Student: The target is a putative signal transduction protein with CBS domains, from Chromatiaceae.

Target sequence: MRYLNVGELVRSQETISLGPQSSVQEAAELMAAHRVGAIPVVDAGKLVGLFTERDLLNRVVAKRLQPVDVLLSAVMTERPISVEPGVSLVEGLGIMSENGFRHLPVLAENRVLGVLSCRDIPPDYWIMRDHWIAAREKPSLAMR

Starting minibinder: QRTVKATPKDKQINKVDEILLDLYEELKKYKNDPDSPEYKRISKEIDEHMAKLVKLMEEKKKE

In silico complex, binder last:
Amino acid sequence: MRYLNVGELVRSQETISLGPQSSVQEAAELMAAHRVGAIPVVDAGKLVGLFTERDLLNRVVAKRLQPVDVLLSAVMTERPISVEPGVSLVEGLGIMSENGFRHLPVLAENRVLGVLSCRDIPPDYWIMRDHWIAAREKPSLAMR
Amino acid sequence: QRTVKATPKDKQINKVDEILLDLYEELKKYKNDPDSPEYKRISKEIDEHMAKLVKLMEEKKKE
Repeated sequence: MRYLNVGELVRSQETISLGPQSSVQEAAELMAAHRVGAIPVVDAGKLVGLFTERDLLNRVVAKRLQPVDVLLSAVMTERPISVEPGVSLVEGLGIMSENGFRHLPVLAENRVLGVLSCRDIPPDYWIMRDHWIAAREKPSLAMR
Repeated sequence: QRTVKATPKDKQINKVDEILLDLYEELKKYKNDPDSPEYKRISKEIDEHMAKLVKLMEEKKKE
């Protein structure tokens, strides 16, 4: 199936989120139950943060904190970089690569439409992304 | 908020993306034959459209 923008890819996702006063334990349970690697943190209908498996590892478990005692607001990525649905999938992948993100929120009018995940990307788009990154750095003479 | 916006430039970007997807699909037919004229032609077309894509995304970024 062909996806020309990030909105098309995430449109079928179940929308899940938690509030900033939810615990890390609740986020971990929701991640496991829905088999997702990131939870958007929403307050008053607006995205205020993103909490990922990487954050769980680096900011909670590695710090020897107890997930039941830690609020998402304390360890989430605040004001995460996000994209509107009409942004091309290749551009979205570029943003993820430039910033080292495995997840990228997709917002329509400040409301979370879904979360783009590396797992959801068709292989051909990774090939295009790699070519795009290489072309952006100017063609090498190696191609003769 | 730090939201990358969709703009009218995205229509041009999407057209180039669609051409590239077709070219990659065509290239797969020759994946075991990288020295063939067909592979080289399609690879050159891919490179040309990638350069166009880079230019369009740079132009969008400056808007």

How does the binder sit?

Tutor: Every structure, gain, loss and tie here is computed rather than measured. The binder's opening loop pairs its backbone with target S82 and E84. Its two helices cover a hydrophobic patch around target M128 and W132, edged by salt bridges. Each trial mutates the best design so far, the template.

Student: With K5F/L20I, is binding tightened or loosened?

Tutor: Loosened, by the look of the prediction. In the binder's loop, F5 still touches target E84 but gives up lysine's salt bridge. In helix 1, I20 keeps the contact with target M128. Losing the polar link may matter, though either mutation could be responsible.

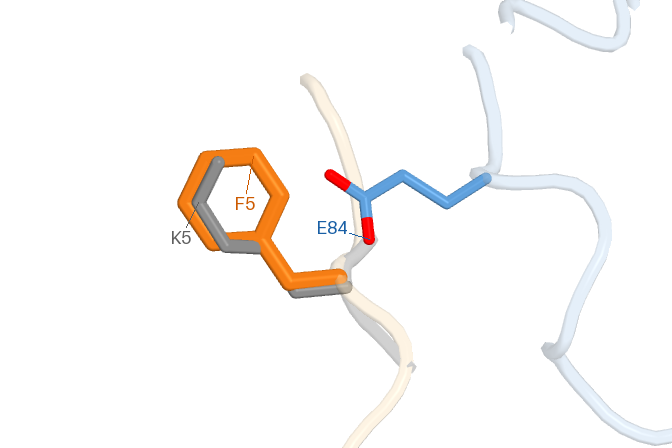
K5F beside target E84, with the old side chain gray, the new one orange and the target's residues blue. Dashes in these pictures mark polar contacts in a single prediction; a bond that most other predictions lack is treated as absent in the text.

Student: Is the binder improved by L21Y/K60Y?

Tutor: It appears not; predicted binding worsens greatly. Binder L21 nestles against target R2, Y125 and M128, while K60, in helix 2, pairs with target E91. The variant cannot be placed reliably, so crowding and a lost charge pair are only possible explanations.

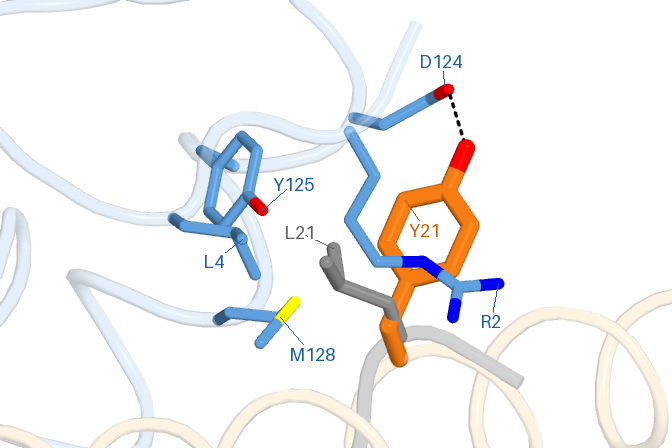
L21Y among target R2, Y125 and M128.

Student: Could D22W/M50K weaken the interaction?

Tutor: Yes, it is expected to. Binder W22 forfeits the salt bridge to target R2 and finds no lasting partner. Binder M50 lies against target M128, H131 and W132, whereas K50 keeps only H131. A charge probably suits that patch poorly, but the two effects are not separated.

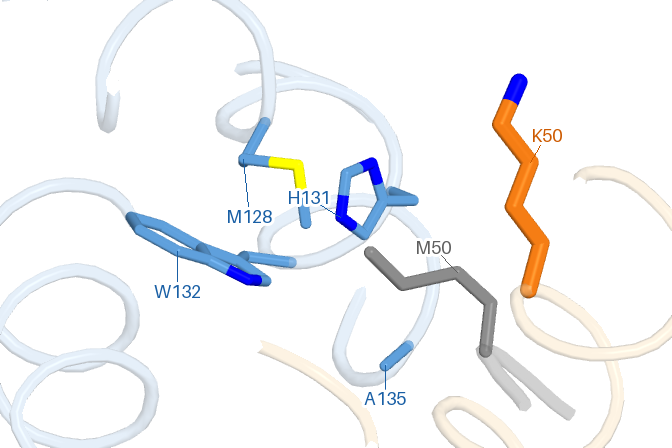
M50K near target M128, H131 and W132.

Student: Does the K5H variant retain less affinity than the template?

Tutor: No, its predicted affinity is about the same, so the template stays. Histidine replaces the salt bridge to target E84 with a hydrogen bond, suggesting that a polar partner suffices there.

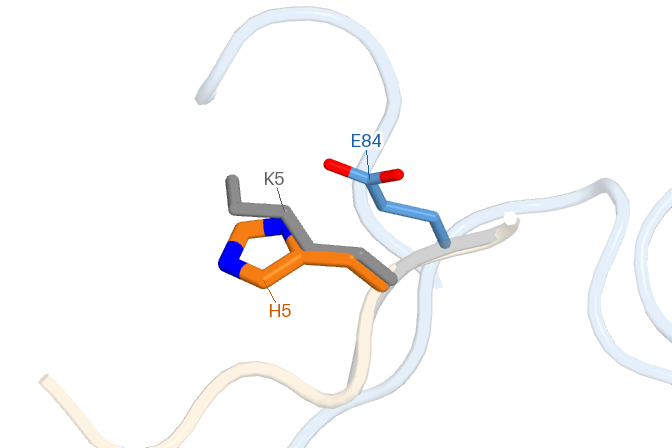
K5H beside target E84.

Student: With M57L, is binding tightened or loosened?

Tutor: Seemingly neither, in the model. This helix 2 leucine still meets target E91 and W132 but leaves target V90, which binder L53 picks up. Such exchanges may cancel out, and the template keeps M57.

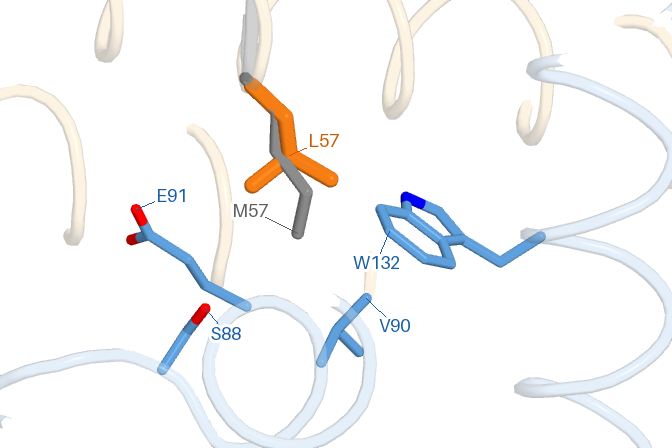
M57L with target V90, E91 and W132.

Student: Is the binder improved by N14D?

Tutor: It appears so in the prediction, and this becomes the template. In helix 1, N14 only grazes target L4 and S88, while D14 rests against L4. The closer fit may help, though it does not explain why a negative charge is favored.

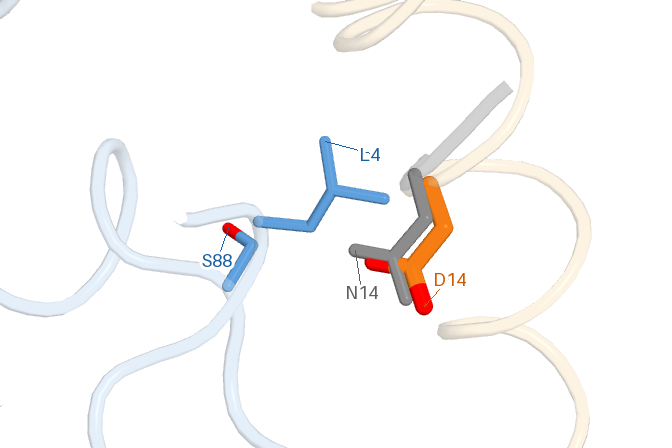
N14D near target L4 and S88.

Student: Could T3E weaken the interaction?

Tutor: Yes, the modelled interaction is far weaker. Binder T3 hydrogen-bonds to target S82 and touches V83. Glutamate loses both contacts and lands beside target E84, where repulsion between like charges plausibly unsettles the loop.

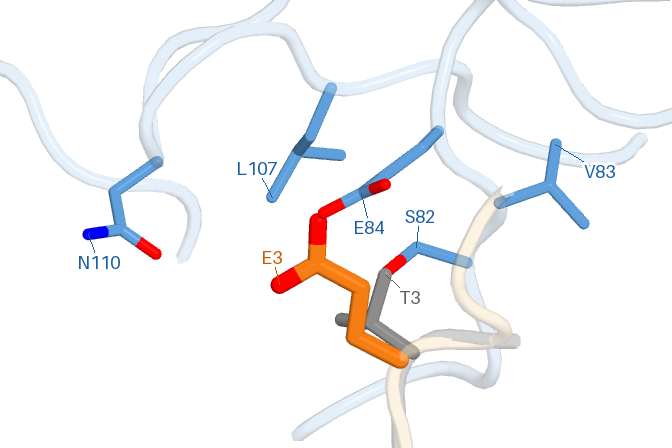
T3E alongside target S82, V83 and E84.

Student: Does the M50I variant retain less affinity than the template?

Tutor: No, it is predicted to hold more, and I50 is carried forward. It contacts target H131 and W132, as methionine does in the template. Meanwhile binder Y24 gains contact with target D124, and binder V54 with target W132. The stiffer, branched side chain may seat the helices more snugly.

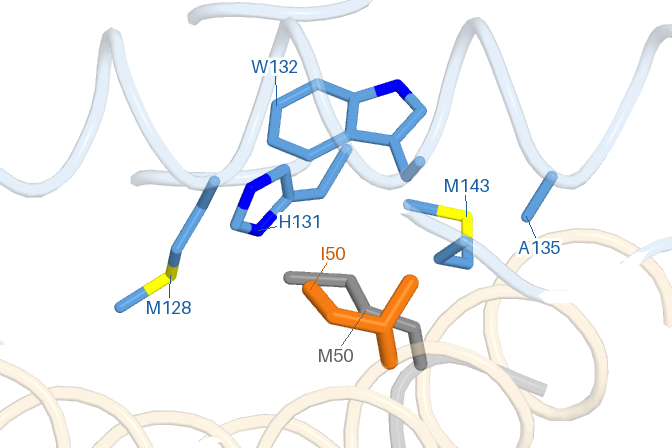
M50I near target M128, H131 and W132.

Student: With D17Q/L21F, is binding tightened or loosened?

Tutor: Greatly loosened, according to the prediction. Binder D17 lies against target V90 and M128, and binder L21 against target R2, Y125 and M128. Both replacements are larger and might overfill this face of helix 1, but there is no dependable bound structure to check.

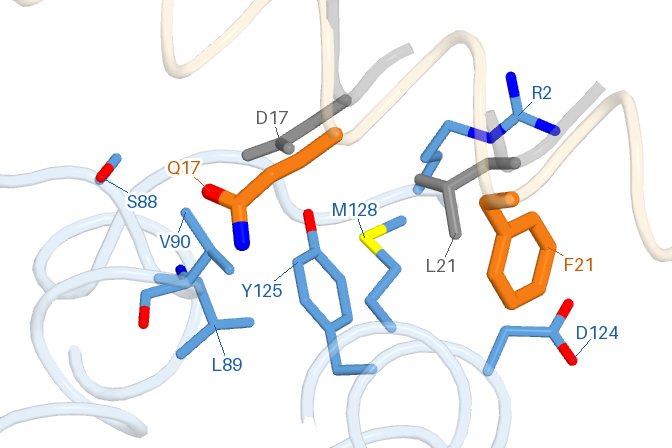
D17Q/L21F laid onto the template's pose, with target R2, V90, Y125 and M128.

Student: Is the binder improved by K28R/E58D?

Tutor: It appears so; computed binding improves, and both mutations enter the template. Binder R28 preserves the salt bridge to target D124. In helix 2, E58 hardly reaches target R136, whereas the shorter D58 forms a salt bridge with it. That pair may contribute, but neither mutation is tested alone.

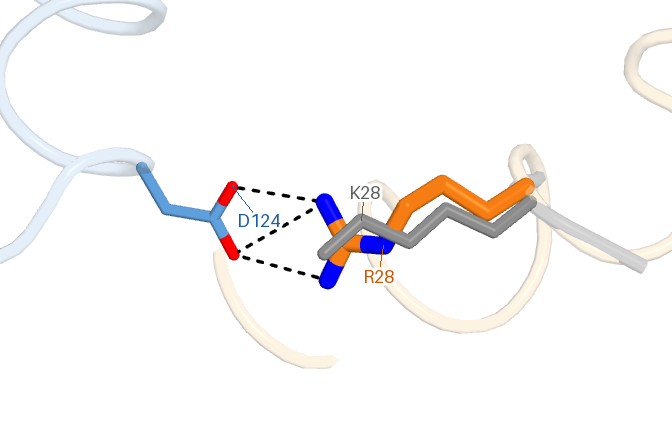
K28R beside target D124.

Student: Could D10W weaken the interaction?

Tutor: Yes, a large loss is predicted, with no trustworthy placement of the binder. Although binder D10 sits near the like-charged target E91, it touches target V87 and hydrogen-bonds to the backbone of S88. A bulky indole probably cannot reproduce that arrangement.

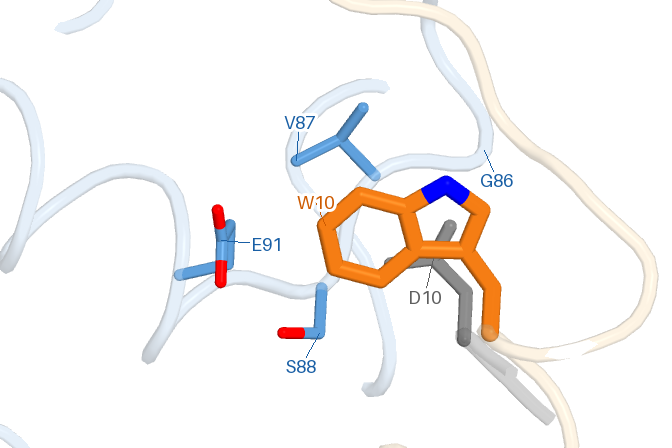
D10W among target V87, S88 and E91.

Student: Does the I46F variant retain less affinity than the template?

Tutor: Yes, it is computed to retain less. In helix 2, I46 only brushes target H131. F46 presses against it, but binder Y24 loses both its packing and its hydrogen bond there. The new ring seems to displace a more useful partner.

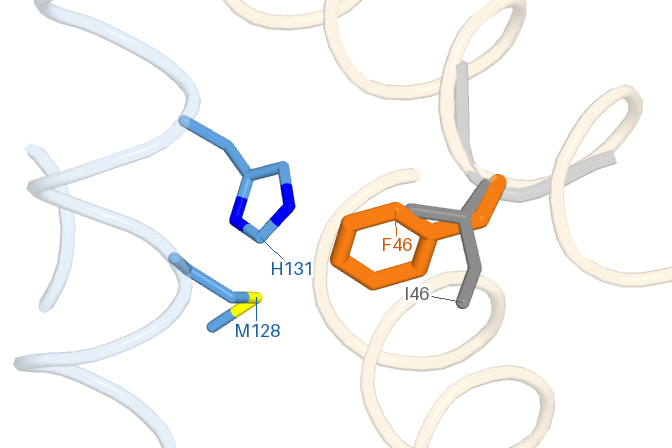
I46F with target M128 and H131.

Student: With R2N in the binder, is binding tightened or loosened?

Tutor: Seemingly neither, as modelled, so the template stands. Asparagine keeps the contact with target I81 and the backbone hydrogen bond to target S82, which needs no particular side chain.

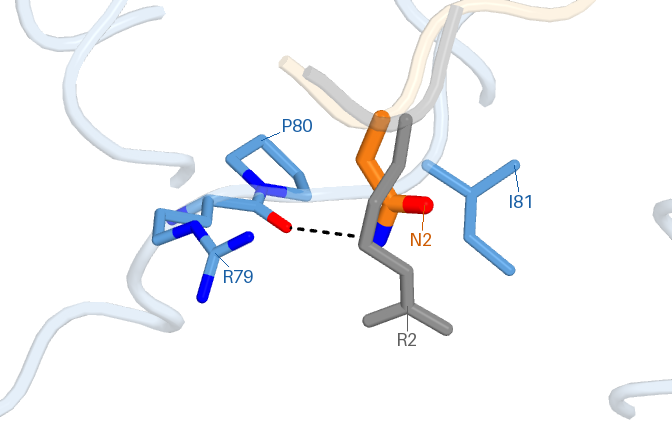
Binder R2N near target R79, P80 and I81.

Student: Is the binder improved by I13V/L21Y?

Tutor: It appears not; predicted binding falls sharply. Binder V13 still touches target S88. Binder Y21 gains a hydrogen bond to target D124 but loses leucine's contacts with target Y125 and M128, and binder D22 loses its salt bridge to target R2. Lost hydrophobic packing is a plausible cause, although I13V may contribute.

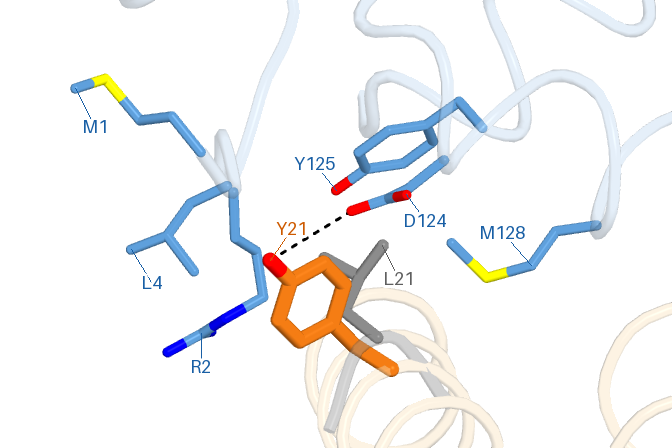
L21Y with target R2, D124, Y125 and M128.

Student: Could D17S weaken the interaction?

Tutor: Yes, it is expected to weaken it severely. In this template, binder D17 rests against target V90. With serine, no convincing complex emerges, perhaps because the shorter, neutral side chain cannot fill aspartate's role.

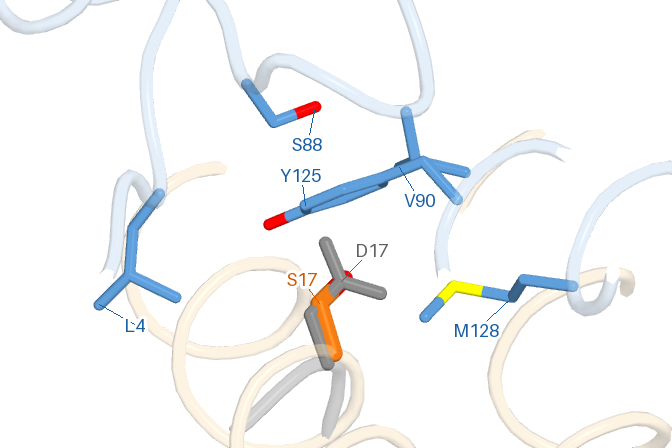
D17S laid onto the template's pose, near target S88, V90 and Y125.

Student: Does the D17A variant retain less affinity than the template?

Tutor: Yes, far less is predicted, and its placement is again uncertain. Alanine favors helices, so helix stability is an unlikely cause. Aspartate's shape or charge seems important, though its contact with target V90 hardly explains so large a loss.

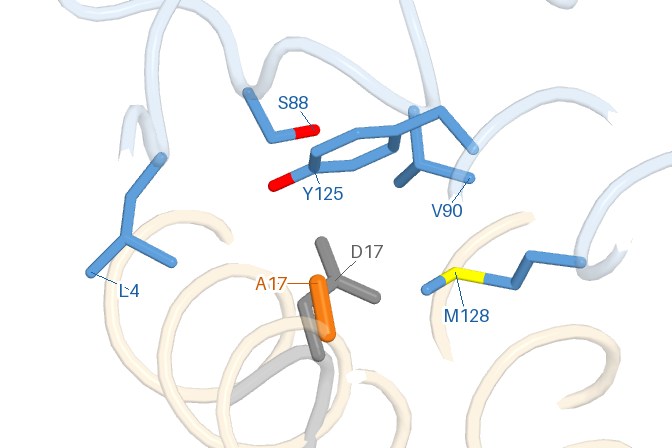
D17A laid onto the template's pose, near target S88, V90 and Y125.

Student: With R2Y in the binder, is binding tightened or loosened?

Tutor: Neither, by the look of the model, and the template is unchanged. Tyrosine adds a contact with target R79 while keeping those with I81 and S82. Again, the backbone seems to do the work.

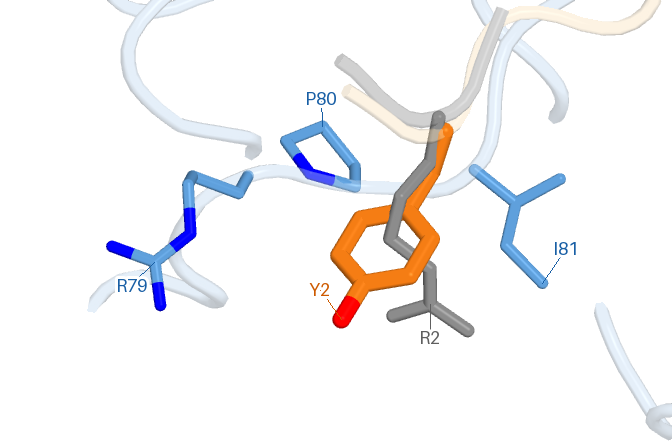
Binder R2Y near target R79, P80 and I81.

Student: Is the binder improved by L53R?

Tutor: It appears not; computed binding is much worse. Binder L53, in helix 2, covers target V90 and M128. With arginine the binder sits differently, and R53 meets target W126 instead. The hydrophobic patch probably cannot accommodate a buried charge.

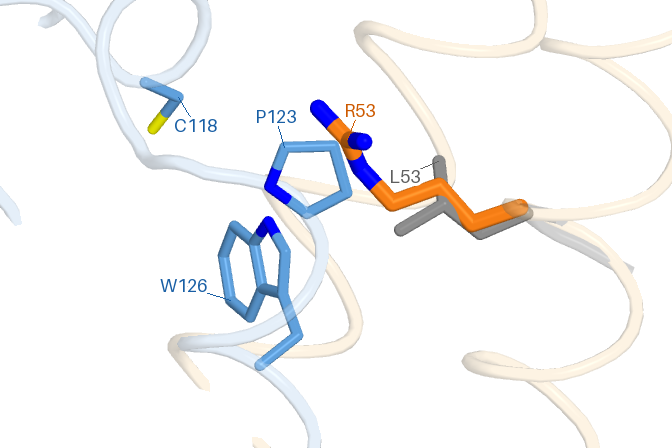
L53R with the old binder laid onto the new pose, near target C118, P123 and W126.

Student: Which design is best overall?

Tutor: The one carrying N14D/K28R/M50I/E58D. It is predicted to bind far better than the start, with a confidently modelled interface.

Final sequence: QRTVKATPKDKQIDKVDEILLDLYEELRKYKNDPDSPEYKRISKEIDEHIAKLVKLMDEKKKE

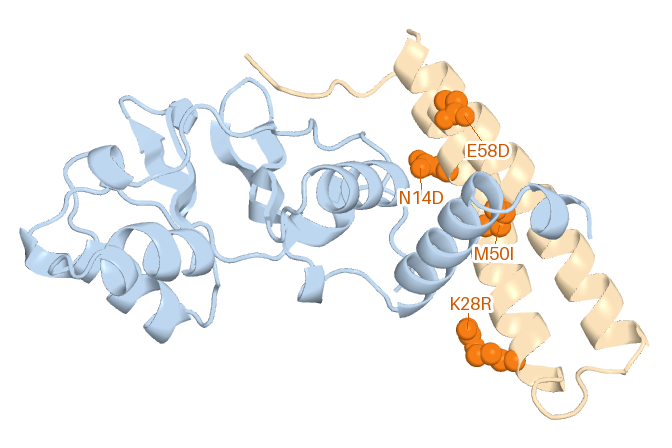
The final complex, with the target pale blue, the binder pale orange and side chains that differ from the start as orange spheres.

Student: What does this target want from a binder?

Tutor: The predictions favor a loop whose backbone pairs with target S82 and E84. Binder position 2 is permissive, position 3 prefers threonine to glutamate, and position 5 accepts lysine or histidine. On the helices, they favor aliphatic side chains at binder positions 21, 50, 53 and 57, covering target V90, M128 and W132, with binder Y24 free to meet target H131. They also favor aspartate at binder positions 10, 14 and 17, and peripheral salt bridges to target R2, E91, D124 and R136.

They disfavor an acid beside target E84, positive charge in the hydrophobic patch and any tested replacement of binder D17. Aromatic rings fare poorly at binder positions 10 and 46, and probably at 21, where they appear only alongside other mutations.